Designing a minibinder against a Chryseobacterium M23 peptidase

The surface this binder covers has two parts: an exposed strand near the target's N-terminus, whose backbone can pair with a strand of the binder, and a largely hydrophobic patch beside it. The target is an M23 family metallopeptidase from Chryseobacterium, or possibly one domain of it, and the minibinder is 93 residues long.

Target: MPGYRSYIGDITIKDYDSQYVYDLPFGKGKAFWIHQGYNGTFSHQNENSLDFIMPEGTEVLASREGLVIDIVQNNNQSCPTRSCAPFGNYVSILHPDGTIAQYYHLEQNGVRVKLGDSVTKGQFIAYSGNTGWSSGPHLHFNVYISSATAEKNRVTLKTLFKTGHGDKVEFLEEKKSYSRGY

Starting design: FTLEQLKKLMEEVKNSKIGESVEIKVPVSKGPPAGAKDVTLKATRVDDNKVEFRLTIEVKFKDGRPVIVDVTVEPPIDANLEEIYKIFDKYVN

Computed backbone of the complex, before any changes:
Amino acid sequence: MPGYRSYIGDITIKDYDSQYVYDLPFGKGKAFWIHQGYNGTFSHQNENSLDFIMPEGTEVLASREGLVIDIVQNNNQSCPTRSCAPFGNYVSILHPDGTIAQYYHLEQNGVRVKLGDSVTKGQFIAYSGNTGWSSGPHLHFNVYISSATAEKNRVTLKTLFKTGHGDKVEFLEEKKSYSRGY
Amino acid sequence: FTLEQLKKLMEEVKNSKIGESVEIKVPVSKGPPAGAKDVTLKATRVDDNKVEFRLTIEVKFKDGRPVIVDVTVEPPIDANLEEIYKIFDKYVN
Repeated sequence: MPGYRSYIGDITIKDYDSQYVYDLPFGKGKAFWIHQGYNGTFSHQNENSLDFIMPEGTEVLASREGLVIDIVQNNNQSCPTRSCAPFGNYVSILHPDGTIAQYYHLEQNGVRVKLGDSVTKGQFIAYSGNTGWSSGPHLHFNVYISSATAEKNRVTLKTLFKTGHGDKVEFLEEKKSYSRGY
Repeated sequence: FTLEQLKKLMEEVKNSKIGESVEIKVPVSKGPPAGAKDVTLKATRVDDNKVEFRLTIEVKFKDGRPVIVDVTVEPPIDANLEEIYKIFDKYVN
């Protein structure tokens, strides 16, 4: 049977807070390498997504407050090809400005929030993993707005992050390590 | 909300003109992510072979700004409704 497309979010959002500063999605005292960043040539072409290299079972924190609007966590399969894309586990969090963050490749049954929960910035929400279309343990993170006409029904956004000891605000770059001292 | 209600909605939209919609209110029997009490499901005849189902939920954050969350599924007219039902069941039952 042919597949169908489904998507979630407010397709009318036009004015999101482009100056919002996100927390790094991992705990104080940790540092992780960005393997592939915004518009990365391997798999992030025309996509504003970040791959944080981290061991399976790393605690993932919410980068921004919001409402949990989607959870998939029962999958335990992975492979380095597109055929495993349906087996990726994730949490989606809707923000007050209508943007949505997705936290991908989570470990099986590793989500620690429920559909409909409110989460605070920095709240522990899941364990990282290696599920789905993945060649090694990492967190795939993006923020997007929903679109009825865009490819994949979403437009991914570059987002500012607090880094260092909380004294820097920047866009993250691929092939760099970022530490959270805050 | 039930699979039979979704089947009935598909039958009605199949008999509609392209561009026309059929809409039902879906009672929420458990707390959805948005806390909405009444949810709207609209089926639109997109073309001879395709339907759009749109489940609309209004989310209210503490600071009072509502955000509309649409769960949209765009199946072919002959799609297996059991899988589509599971998508909507997650939000309303």

Every structure and every shift in binding described here is computed, and none has been checked by experiment. Each round mutates the incumbent, the best design so far. Mutations always refer to the binder.

We begin with F61K, V73I and K90R. Binder F61 lies against target G66, L67, L94, H95 and P96, binder V73 against target Y4, and binder K90 forms a salt bridge with target D70 while touching L115. Could these mutations boost binding? No, they likely reduce it, and the starting design stays. No reliable pose emerges. A charged lysine may suit the hydrophobic patch poorly, though the other mutations could share the blame.

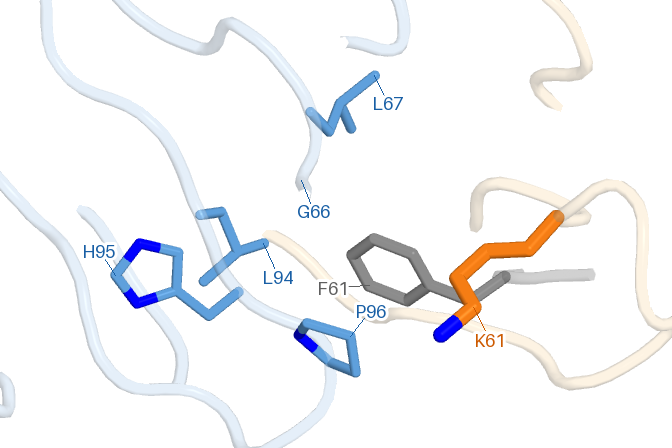
F61K beside target G66, L67, L94, H95 and P96, with the old side chain gray, the new one orange and target residues blue. Dashes in these pictures mark polar contacts in a single prediction; a bond that most other predictions lack is treated as absent in the text.

Next come T72D, V73Y and D78L. Binder T72 pairs backbones with target Y7 and rests against it, V73 meets target Y4, and D78 has no lasting contact. How does this variant compare with the incumbent? It is predicted to bind far more weakly and cannot be placed with confidence. Aspartate is a poor strand former and tyrosine is bulky, so either might disturb the pairing.

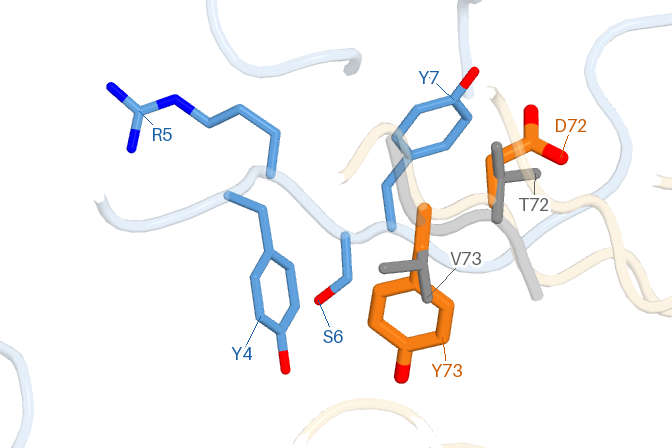
T72D and V73Y, laid onto the earlier design's pose, with target Y4, R5, S6 and Y7.

Consider D70V, P75F and K90N. Binder D70 shares a backbone hydrogen bond with target G9, P75 touches target Y4, and K90 holds its salt bridge. True or false: binding changes very little? False; predicted binding deteriorates sharply, and the pose is uncertain. Asparagine cannot keep the salt bridge, which is one possible cost among several.

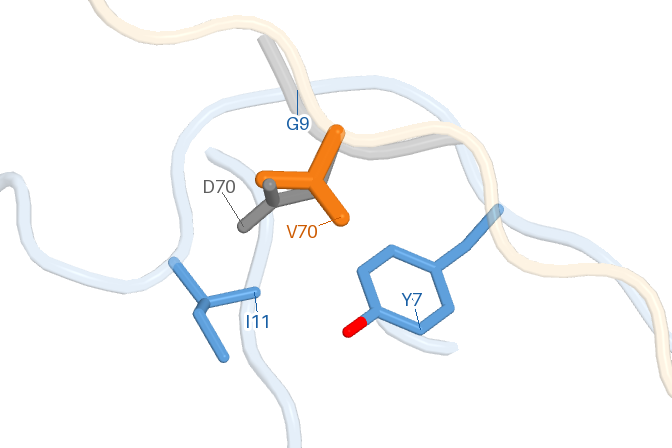
D70V with target Y7, G9 and I11.

Now take I68V, D70T and K90M. Binder I68 pairs backbones with target D10 and leans on it, while D70 and K90 sit as before. Is this variant a stronger binder? No, it is predicted to be weaker, again without a dependable pose. Threonine and valine normally suit strands, so the missing charge at binder position 90 is a suspect, but an unproven one.

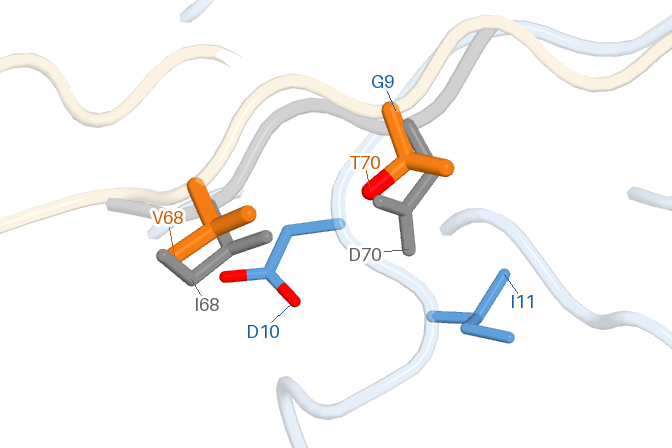
D70T and I68V with target G9, D10 and I11.

F61V and D70W alter the binder's ring on the hydrophobic patch and its residue paired with target G9. Do they make the binder less effective? No, it is predicted to be about equally effective, and the incumbent stays. V61 merely grazes target S118, while W70 keeps the backbone bond and spreads over target D10, I11 and T12. Gains on the strand may offset losses on the patch.

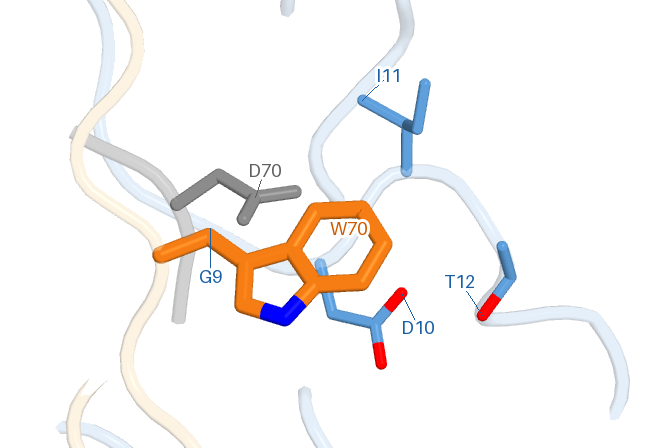
D70W with target G9, D10, I11 and T12.

Turn to I68R, A79V and E83D. Binder I68 sits against target D10, A79 has no regular partner, and E83 only brushes target Y4. Could this set boost binding? Yes, it likely does, and all three mutations enter the new incumbent. R68 forms a salt bridge with target D10, V79 reaches target Y4, and D83 still only brushes that ring. Complementing an acid and covering an aromatic ring are both plausible gains, which this round cannot separate.

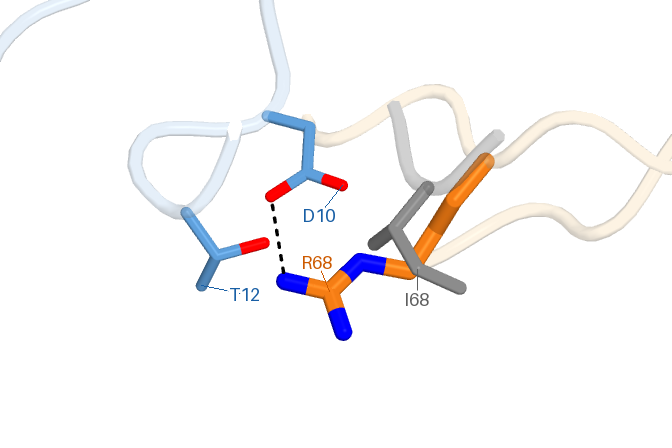
I68R with target D10 and T12.

What of V59A, F61P and Y91F? Binder V59 now skims target L67, F61 covers G66, L67, H95 and P96, and Y91 touches target I8 while hydrogen bonding to the backbone of I69. How does the variant compare? It is predicted to bind much more weakly, with no trustworthy pose. Proline may disrupt the binder's strand, and phenylalanine lacks the hydroxyl that presumably makes the bond to I69.

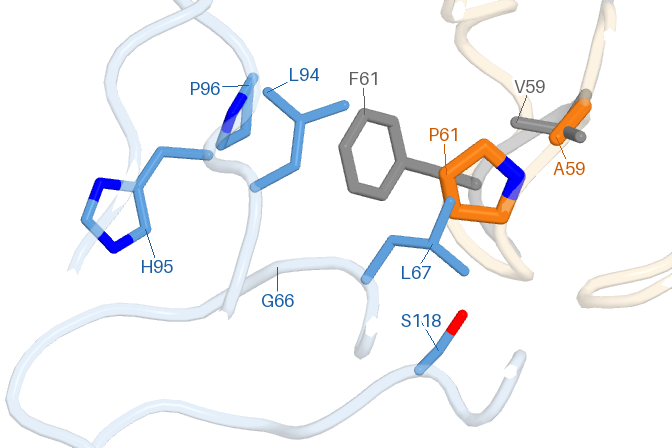
F61P and V59A with target G66, L67, L94, H95, P96 and S118.

Then come V67F and E74M. Binder V67 contacts target L94, and E74 holds target R5 through both a backbone hydrogen bond and a salt bridge. True or false: binding hardly changes? False; predicted binding falls steeply. F67 reaches target I13, L94 and G98, but M74 makes only glancing contact with Y4 and R5. Losing the hold on R5 may outweigh the added packing, or the ring may be too large.

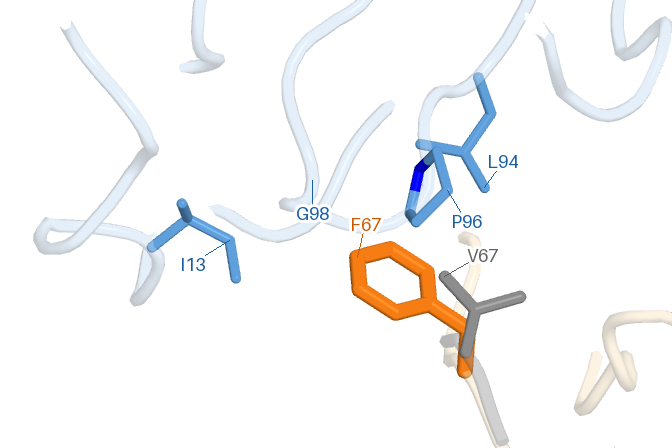
V67F with target I13, L94, P96 and G98.

Try F61Q, E74K and I87V. Binder F61 covers the patch, E74 holds target R5, and I87 lightly touches target S6. Is this a stronger binder? No, it is predicted to be far weaker, and its placement is unresolved. Lysine would bring a positive charge up to R5, and glutamine a polar group to the patch; either could hurt.

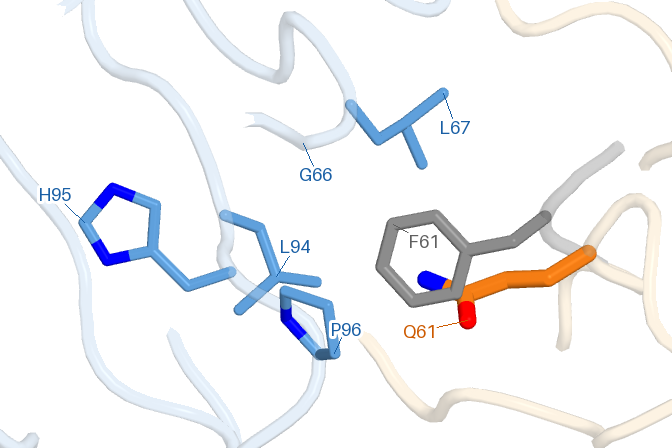
F61Q with target G66, L67, L94, H95 and P96.

Now consider A34L and F61M. Binder A34, in a loop, just reaches target G116, while F61 lies on the patch. Do they make the binder less effective? No, it is predicted to be more effective, and both join the incumbent. L34 settles on target L67 and L115, and M61 keeps G66, L67 and P96. The pair may cover this nonpolar surface more fully. Elsewhere, binder D70 gains a hydrogen bond to the backbone of target I11, while binder R68 loses its salt bridge.

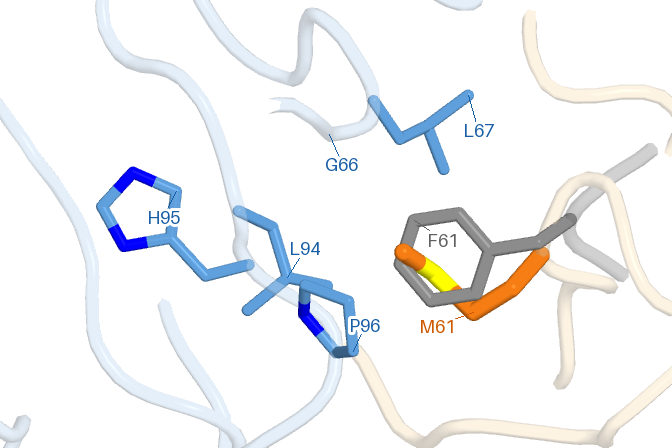
F61M with target G66, L67, L94, H95 and P96.

Next are V73K and E74W. Binder V73 rests on target Y4 and S6, and E74 pairs backbones with target R5 and lies against it. Could they boost binding? No, they likely reduce it greatly, and no convincing pose remains. Putting a charge against Y4 and removing the acid beside R5 might each unsettle this end of the strand.

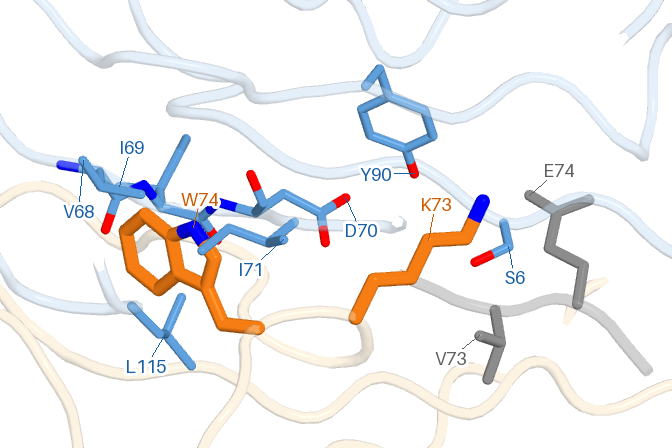
E74W and V73K, laid onto the earlier design's pose, with target S6, V68, I69, D70, I71, Y90 and L115.

Take M61R, R65K and D70S. Binder M61 covers the patch, and R65 hydrogen bonds to the backbone of target P96. Binder D70 bonds to the backbones of target G9 and I11, although it sits near the like charge of D10. How does the variant compare? It is predicted to bind more weakly. R61 scarcely meets P96, K65 has no stable contact, and S70 keeps only the bond to G9. Any relief from charge repulsion seems too small to repay these losses.

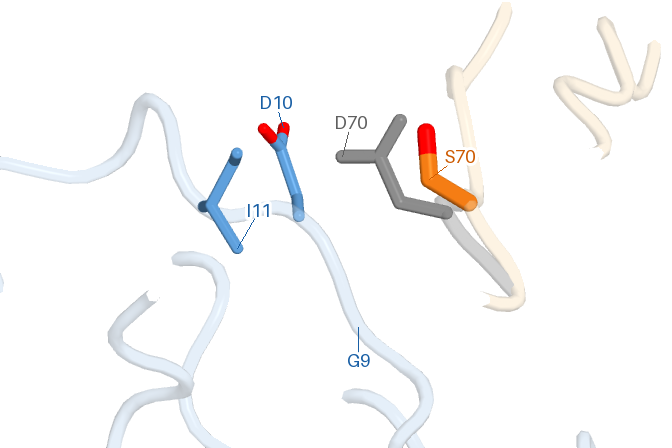
D70S with target G9, D10 and I11.

Consider V67L, P75L and P76N. Binder V67 touches target L94, and both prolines rest on target Y4. True or false: binding changes very little? False; predicted binding improves, and all three are carried forward. L67 of the binder spans target L94 and P96, L75 stays on Y4, and N76 makes a backbone hydrogen bond with target G3. Binder D83 and I87 also settle onto Y4. Proline has no backbone NH, so replacing it may let the pairing extend, though the wider reach at position 67 could also contribute.

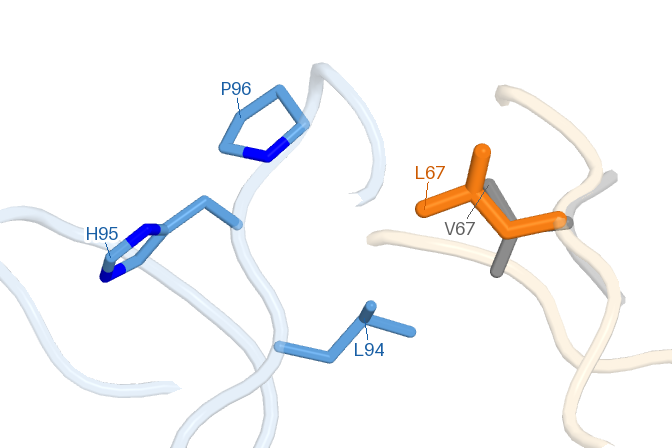
V67L with target L94, H95 and P96.

F1M, L9A and N80P change binder residues with no persistent target contact. Is this variant a stronger binder? No, it is predicted to bind about as well, and the incumbent stays. The new residues make no lasting contact either, which probably explains the level result.

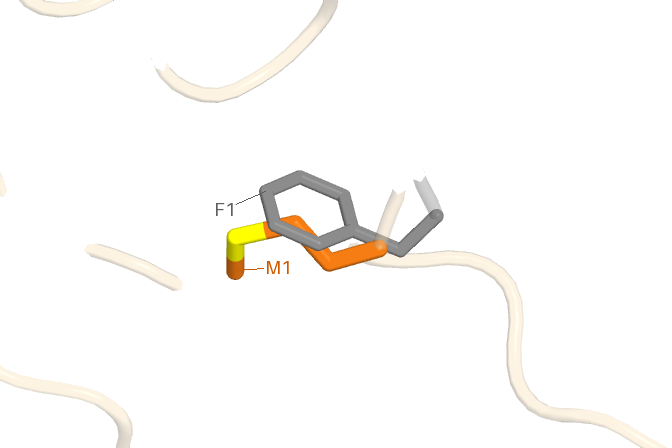
F1M, with no target residue close enough to be drawn.

Now take K42T, V46L and V69L. Of these binder residues, only V69 steadily touches the target, at I8. Do the mutations make the binder less effective? No, it is predicted to be about equally effective, and none is kept. L69 touches target I8, G9 and I69, while T42 and L46 stay out of contact. The extra reach appears to buy little.

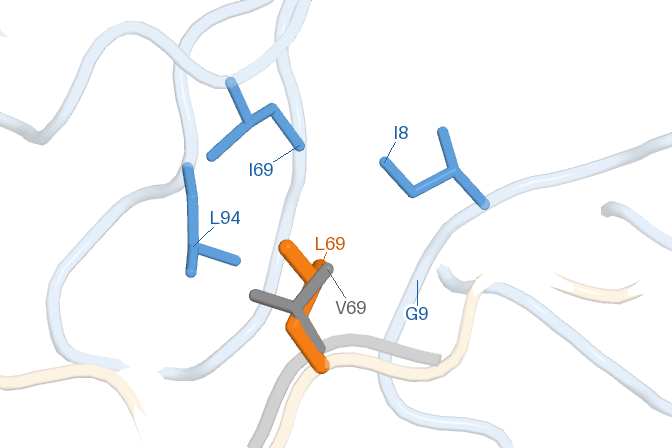
V69L with target I8, G9, I69 and L94.

Here V69L comes with I24M and A36P. Binder V69 sits on target I8, while I24 and A36 have no regular partners. Could this combination boost binding? No, it likely reduces it, and the incumbent stays. L69 now rests on target I69 instead of I8. The binder's loop at P33 and L34 shifts toward target G116, and binder M61 loses target L67. Since V69L was tolerated in other company, an indirect effect of I24M or A36P is plausible.

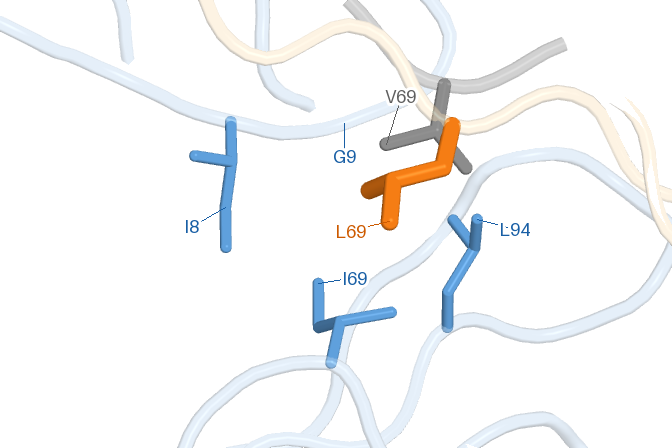
V69L with target I8, G9, I69 and L94.

The best design overall carries A34L, F61M, V67L, I68R, P75L, P76N, A79V and E83D. It is predicted to bind far better than the start, with a confidently modelled interface.

Final design: FTLEQLKKLMEEVKNSKIGESVEIKVPVSKGPPLGAKDVTLKATRVDDNKVEFRLTIEVKMKDGRPLRVDVTVELNIDVNLEDIYKIFDKYVN

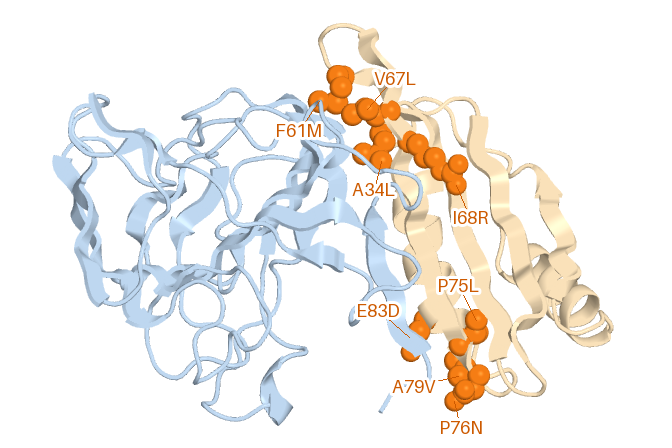
The whole final complex, with the target pale blue, the binder pale orange and the side chains that differ from the start as orange spheres.

What does this target want? The predictions favor a binder strand whose positions 70, 72, 74 and 76 pair with the backbones of target G9, Y7, R5 and G3. Along it, they favor arginine at 68, whose salt bridge to target D10 is present in the final model, and glutamate at 74 beside target R5. Aspartate serves at 70, where tryptophan also seems tolerated.

Nonpolar side chains carry much of the rest. Binder V73, L75, I84 and I87 surround target Y4, binder V69, V71 and Y91 cover target I8, and binder L34, M61 and L67 meet the patch formed by target L67, L94, P96 and L115. Binder K90 supplies a salt bridge to target D70, and binder R65 and Y91 hydrogen bond to the target's backbone.

The predictions disfavor polar residues or proline at binder position 61, aromatic rings at 67 or 75, and replacing V73, E74 or K90. Because mutations always came in groups, these preferences remain inferences about each position.